# Side-chain changes in a minibinder against a PadR family regulator

The target, a PadR family transcriptional regulator from Streptomyces xanthochromogenes: MLELSILGFLYEEPLHGYELKERIRGLSGHIRPVSDGALYPAITRLVKAGALAQHTEPGSGAAPRRILSLTDAGRADLLDRLRHPKDVEITDGQRFFTLLAFLRHLPDPAGQAAVLKRRQAFLDTPASFFYRDGEPVAAEQAPDLFRQGMLRIARATGAAEKKWLAEAIGELASP

The starting minibinder, 69 residues long: DDDDEDERLASELSERFKRLFRANRGDAEEALRLAEELKASFAANSSSDVTLMFSYVLDSSFDSFLRSQ

Here is the predicted structure of the unmutated complex.
Amino acid sequence: MLELSILGFLYEEPLHGYELKERIRGLSGHIRPVSDGALYPAITRLVKAGALAQHTEPGSGAAPRRILSLTDAGRADLLDRLRHPKDVEITDGQRFFTLLAFLRHLPDPAGQAAVLKRRQAFLDTPASFFYRDGEPVAAEQAPDLFRQGMLRIARATGAAEKKWLAEAIGELASP
Amino acid sequence: DDDDEDERLASELSERFKRLFRANRGDAEEALRLAEELKASFAANSSSDVTLMFSYVLDSSFDSFLRSQ
């Protein structure tokens, strides 16, 4: 998901490495800080793959600034990742949230809706901790306060997400 | 493996640059000169790919330092 965020922010505009880091931190840094140990190896891999290019500009001060930008191959890579996410990118809530941050870059509403429909289908699957022997587990039947909390919170967030998904899919079908 | 080692090196070098820049506030040219020497020391037995990564770490750390002036 770090590579998706790198590609996604650079799709919008060229950035210096620290600017890119700050954009990624703004997206999810309150939940998971971006470390230099993760960021710069990822940038280097994308440059080696031909997805990113760098351009040197005169800096404000003692050194030139290296500006990162997306190549045509990098743009195609981003769009492919958004159009064809892996199953774990649909089922993991944080990974799915990262997809949502950049899904506007897909040019076609049908492609955007296809991703949302995969998440919707996942959330509608009855084989989760909400069920026992095919029947919903009532929150009142939970064995303790904290298990009750898990059920109530997960159901409330799932309901809110399902509602938004249905509305968004409907909007994408009638632009 | 190689990805774990790269992550360790990037983290270590980033911390070294931060300390170096803090010690040289007010003299950006000297701070950069010392940082380039430190990068060269790390790169002495490193591949070209790892050396490129070190340049990105230096750029970001130096820009952060300049913004704090």

The site centred on a target helix carrying Asp36, Gly37, Tyr40, Pro41, Ile43, Thr44 and Val47. Around it lay Tyr18 and several basic residues, including Lys21, Lys48, Arg65 and Arg66. All structures here were modelled, and every verdict on binding is a prediction drawn from them, not a measurement.

The binder's first helix lay against target Asp36, Gly37 and Pro41, while its second touched a target loop at Ala63. The third helix supplied most of the interface, running from target Lys48 across Tyr40 to Tyr18. Each mutant was compared with its parent, the best design at that point.

## D59E

With D59E, the binder came out ahead in the prediction. Binder Asp59, on the third helix, already lay against target Arg66 and formed a salt bridge with it. Glu59 kept both interactions and added a hydrogen bond to the arginine's backbone, probably thanks to its extra methylene. Contacts elsewhere with target Val47 and Ala62 dropped away, but this mutant became the parent.

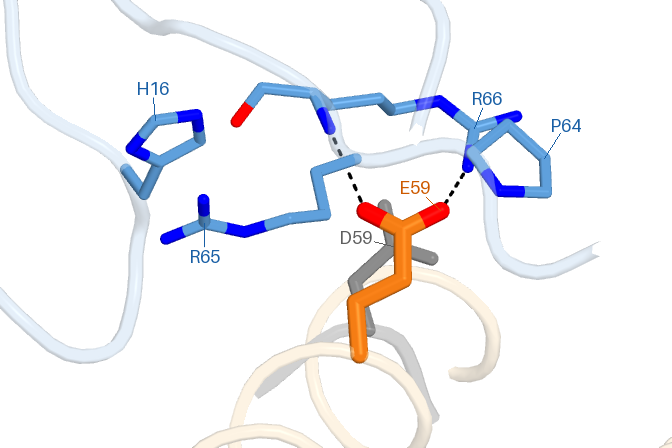
D59E beside target Arg65 and Arg66, with the old side chain in gray, the new one in orange and target residues in blue. Only one of the repeated predictions is pictured each time, with dashes for its possible hydrogen bonds; only those that persist from model to model count as bonds in the text.

## E7K/Y56F

The E7K/Y56F mutant was far less likely to bind, by the model. In the parent, Glu7 on the first helix rested on target Gly37, while Tyr56 on the third sat among target Tyr40, Ile43, Arg66 and Leu68 and hydrogen-bonded to Gln54. The mutant could not be placed reliably on the target, and the effects of the charge reversal and the missing hydroxyl could not be separated.

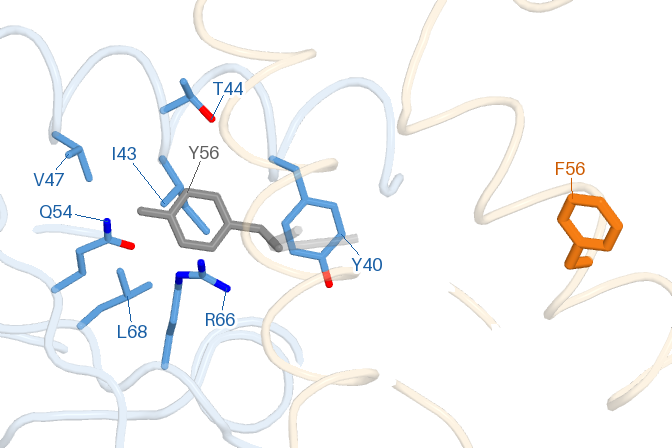
Y56F laid onto the parent's pose, among target Tyr40, Ile43, Gln54, Arg66 and Leu68.

## V57K

V57K fell far behind the parent in the prediction. Binder Val57, midway along the third helix, had packed against target Tyr40, and with lysine no dependable complex emerged. A long, charged side chain was probably hard to accommodate so near the centre of the interface.

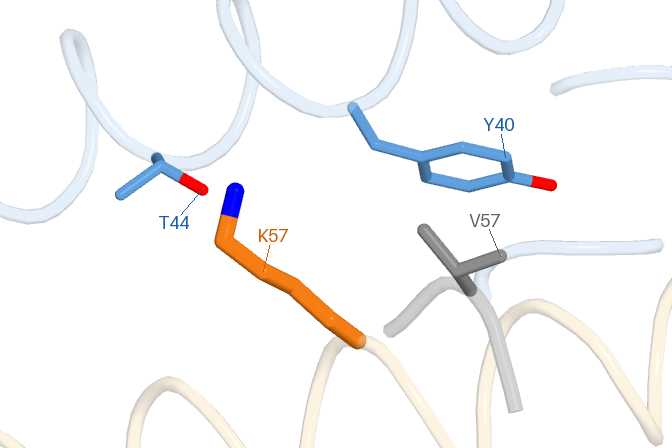
V57K superimposed on the parent's pose, near target Tyr40 and Thr44.

## S60E

The model rated S60E less likely to bind. Binder Ser60 had touched target Tyr18 and hydrogen-bonded to Tyr40. Glutamate still contacted both rings and gained a salt bridge to target Lys21, but it lost the hydrogen bond and came close to target Asp36. Repulsion there, and the cost of partly burying a carboxylate, may have outweighed the new pairing.

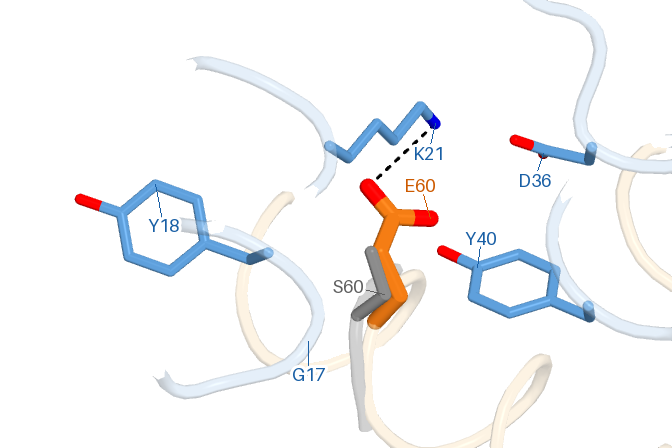
S60E among target Tyr18, Lys21, Asp36 and Tyr40.

## S14P/V57L

Together, S14P/V57L put the design far behind in the prediction. Binder Ser14 had hydrogen-bonded to target Asp36 and binder Val57 had met target Tyr40, but the mutant had no trustworthy pose. Proline could have disrupted the first helix, leucine could have fitted poorly against the tyrosine, or both.

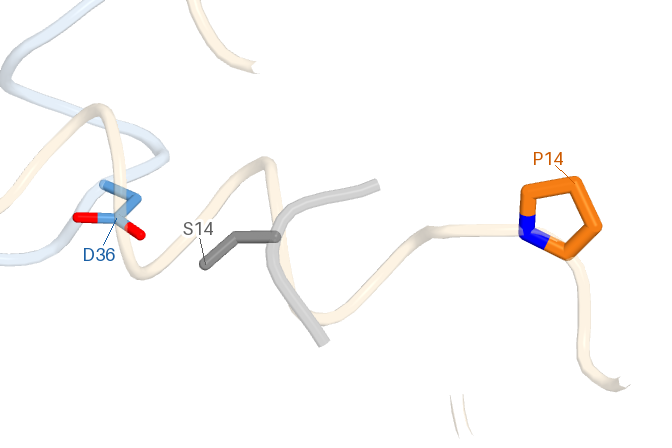
S14P placed on the parent's pose, opposite target Asp36.

## S64E

S64E made the binder more likely to bind, by the model. Binder Ser64, late in the third helix, had simply rested against target Tyr18. Glutamate preserved that contact and reached target Lys21 to form a salt bridge, apparently from a better place for an acid than position 60. Elsewhere, binder Lys18 paired with target Asp36 and binder Leu52 met target Arg66. The change was carried forward alongside D59E.

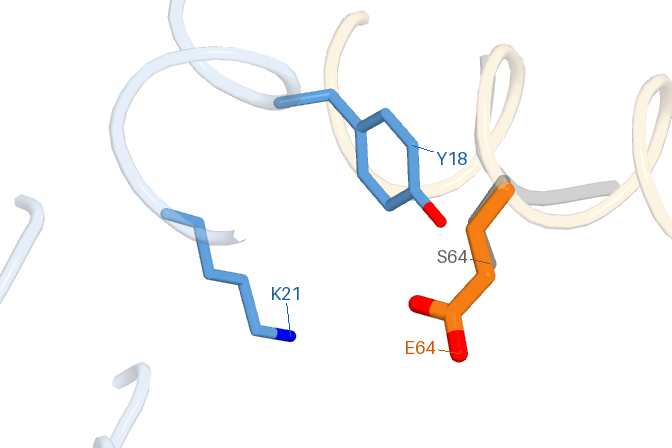
S64E next to target Tyr18 and Lys21.

## V57A

In the prediction, V57A trailed the new parent by a wide margin. Alanine still touched target Tyr40, but binder Met53 lost its contact with target Thr44. Valine's two methyl groups probably filled space that kept this stretch of helix well seated.

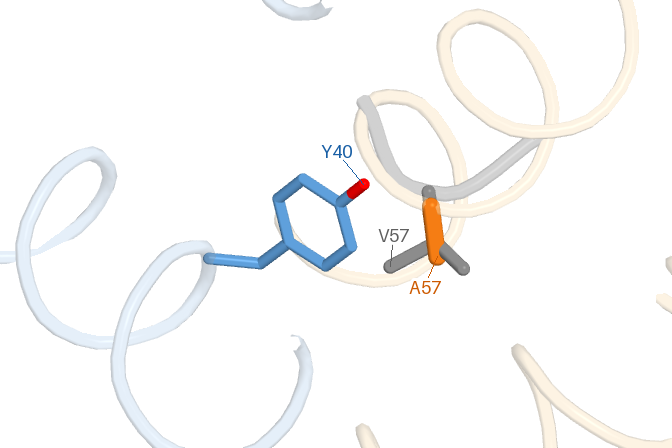
V57A against target Tyr40.

## R67K

R67K left the prediction essentially unchanged and was not kept. Binder Arg67, near the C terminus, lay against target Tyr18 and close to the similarly charged target Arg65. Lysine kept the ring contact and avoided that close approach, which suggests the repulsion had cost little.

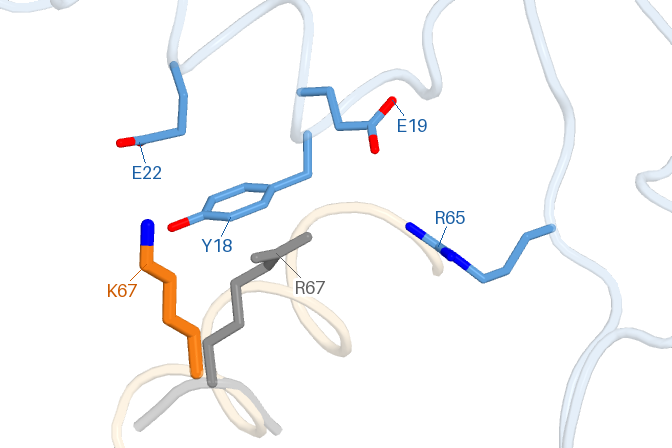
R67K near target Tyr18, Glu22 and Arg65.

## A10P/E64L

A10P/E64L was much less likely to bind, according to the model. Binder Ala10 had packed against target Pro41, and binder Glu64 had paired with target Lys21. No convincing arrangement was found for the mutant. A proline within the first helix and the loss of the acid were both plausible causes.

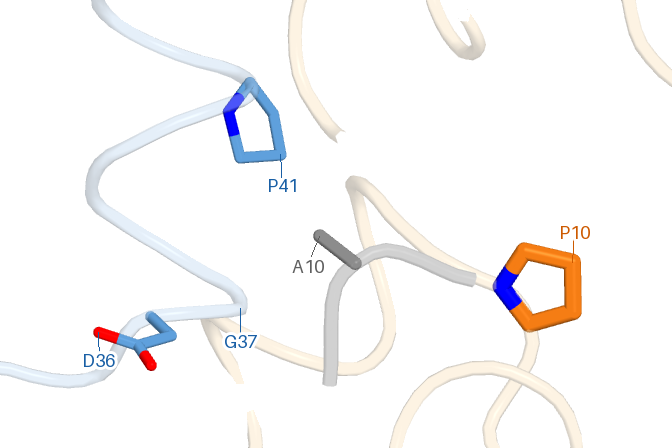
A10P overlaid on the parent's pose, by target Asp36, Gly37 and Pro41.

## S14D

The prediction put S14D far behind. Binder Ser14 had offered a hydrogen bond to target Asp36, whereas aspartate set one negative charge beside another. That repulsion probably explained the loss, which a new salt bridge between binder Asp3 and target Arg45 did not offset.

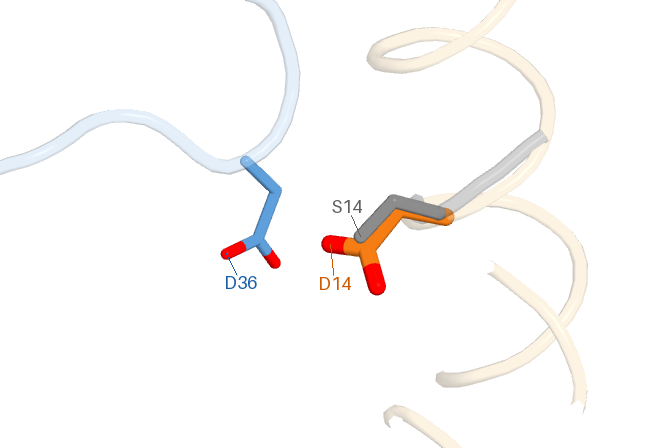
S14D facing target Asp36.

## D49R/V57Q

With D49R/V57Q, binding became far less likely in the model. The parent's Asp49, early in the third helix, formed a salt bridge with target Lys48, and its Val57 lay against target Tyr40. The mutant gave no reliable pose. Arginine may have repelled the lysine, and glutamine may have been too long or polar for its site, but neither change was tested alone.

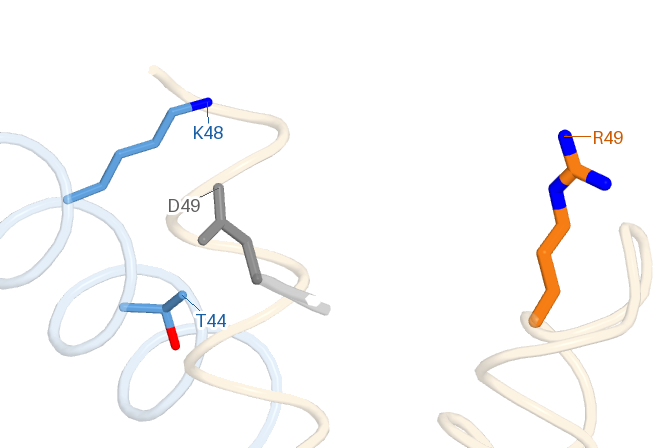
D49R mapped onto the parent's pose, near target Thr44 and Lys48.

## E64T

E64T came out a long way behind in the prediction. Threonine only grazed target Tyr18 and could not replace the salt bridge to Lys21. Binder Lys18 also lost its pairing with target Asp36, and binder Ser60 its contact with target Tyr18. Both the reach and the charge of Glu64 seemed to matter.

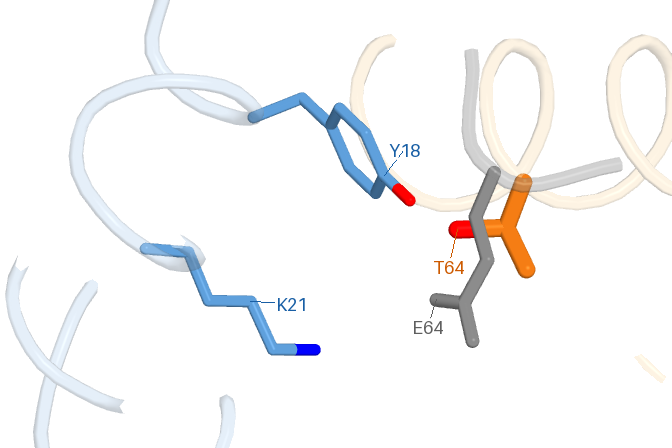
E64T beside target Tyr18 and Lys21.

## Y56F/S60V

Y56F/S60V moved ahead of the parent in the prediction. Binder Phe56 kept the contacts with target Ile43, Arg66 and Leu68 and exchanged Tyr40 for Val47. In this parent, Tyr56 no longer hydrogen-bonded to target Gln54, so its hydroxyl may have been dispensable. Binder Val60 gave up serine's hydrogen bond to target Tyr40 but packed against Gly17, Tyr18 and Tyr40.

Binder Ala10 also gained contact with target Tyr40, and binder Leu52 with target Val47. Better nonpolar packing was a reasonable explanation, although neither change could be credited alone. Both were carried forward, showing that Phe56 was acceptable in this setting despite the E7K/Y56F result.

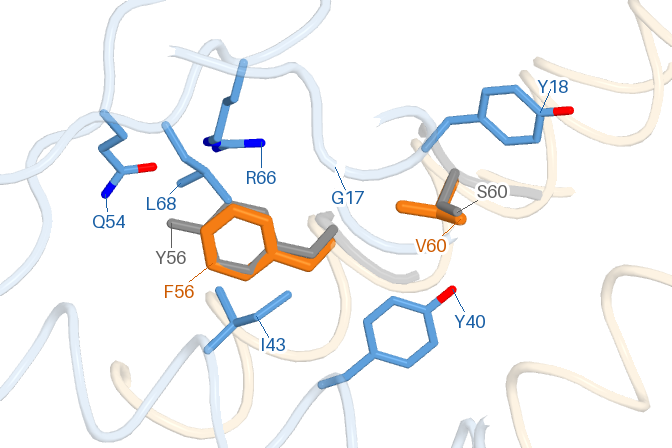
Y56F/S60V among target Gly17, Tyr18, Tyr40, Ile43, Arg66 and Leu68.

## V57P

By the model, V57P was far less likely to bind. The parent's Val57 still packed against target Tyr40, whereas the mutant had no credible placement. Proline lacks the backbone amide hydrogen that a helix needs, so it probably distorted the main binding helix.

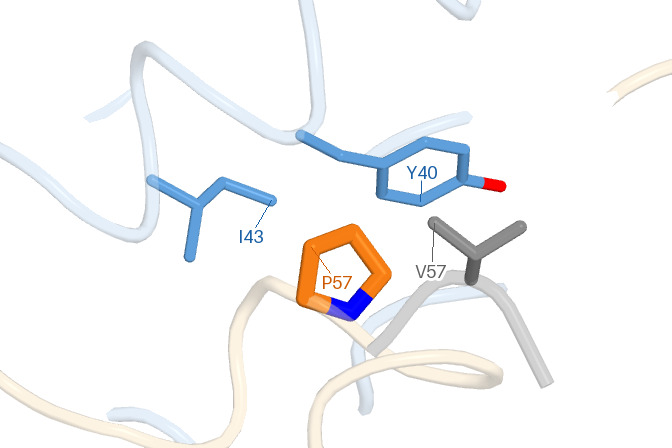
V57P set onto the parent's pose, by target Tyr40 and Ile43.

## S61L

S61L finished about level with the parent in the prediction and was not retained. Binder Ser61 had no consistent partner, and leucine only brushed target Lys21, Asp36 and Tyr40. The recently gained contacts of binder Ala10 and Leu52 disappeared, with little apparent consequence.

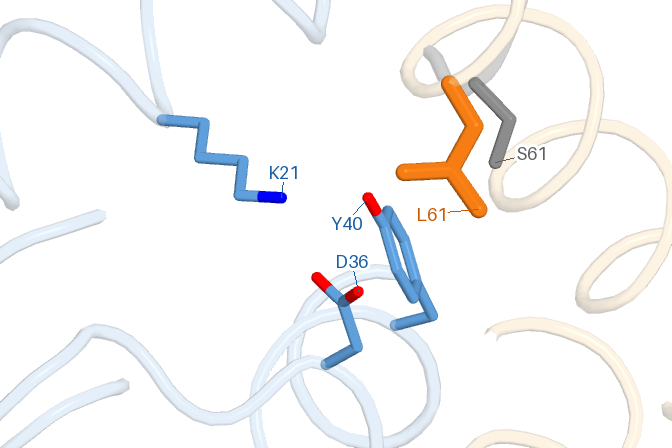
S61L near target Lys21, Asp36 and Tyr40.

## E59N

E59N dropped far behind in the prediction. Asparagine still lay against target Arg66 but made neither the salt bridge nor the backbone hydrogen bond, and a new contact between binder Phe56 and target Gln54 did not compensate. Taken with D59E, this suggested that the position needed both charge and length.

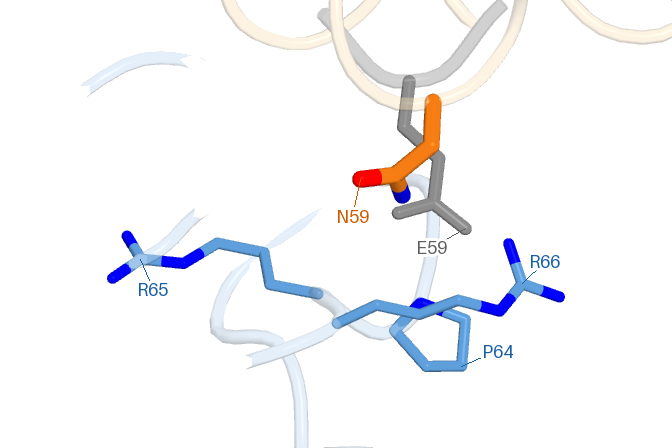
E59N alongside target Pro64, Arg65 and Arg66.

## R67H

The model found R67H about as likely to bind as the parent, so arginine stayed. Like lysine, histidine kept the contact with target Tyr18 and removed the close approach of like charges at target Arg65. This end of the helix appeared tolerant.

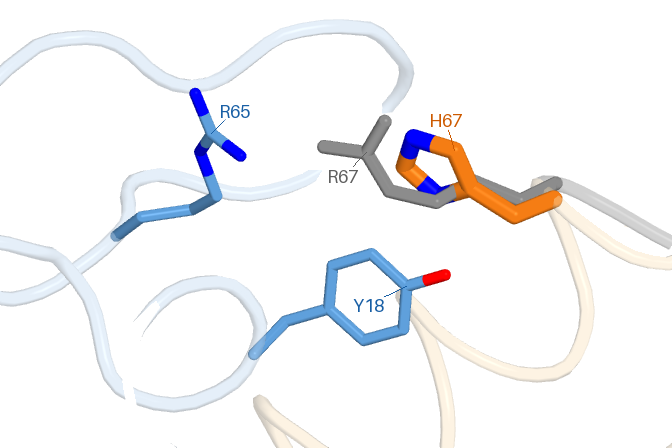
R67H next to target Tyr18 and Arg65.

## D4E

D4E made no appreciable difference to the prediction and was not adopted. Neither acid, at the start of the binder's first helix, made a lasting contact with the target.

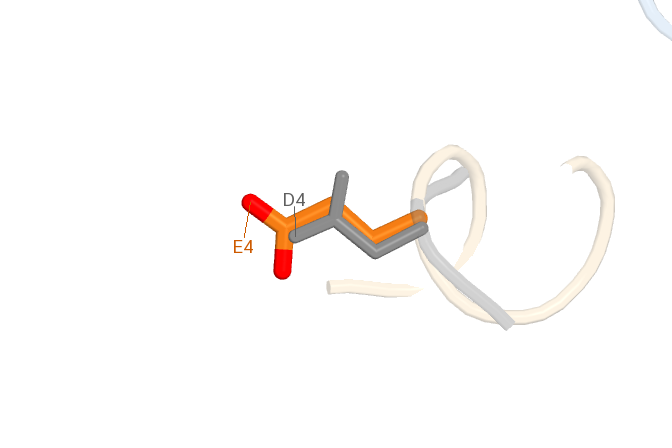
D4E, with no target residue near enough to be drawn.

## The final design and what the target wants

The best design carried Y56F/D59E/S60V/S64E: DDDDEDERLASELSERFKRLFRANRGDAEEALRLAEELKASFAANSSSDVTLMFSFVLEVSFDEFLRSQ

It came out far ahead of the starting design in the prediction, with a confidently modelled interface in which binder Glu64 paired with both Lys21 and Arg25 of the target.

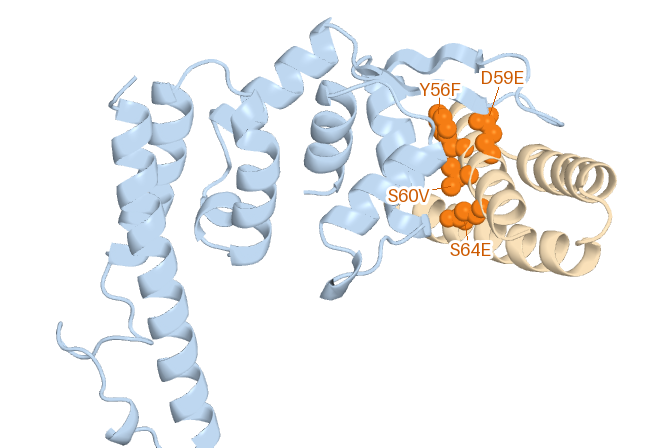
The final complex, with the target in pale blue, the binder in pale orange and the changed side chains as orange spheres.

The predictions favored a nonpolar face on the binder's third helix, with Met53, Phe56, Val57 and Val60 covering target Tyr40 and its neighbours. Position 57 appeared to need a compact, branched side chain, since every mutant that replaced its valine fell far behind.

Around that face, they favored acids opposite basic target residues, above all glutamate at binder position 59 for Arg66 and at 64 for Lys21. Binder Asp49 and Asp63 also paired with target Lys48 and Arg65, though neither was tested alone. On the first helix, the preferred design kept small residues, with Ala10 against target Pro41 and Ser11 and Ser14 hydrogen-bonding to target Gly37 and Asp36.

The changes tried at binder positions 4, 61 and 67 mattered little. The predictions disfavored prolines within the contacting helices, acids at binder positions 14 or 60 near target Asp36, and short neutral replacements for Glu59 or Glu64.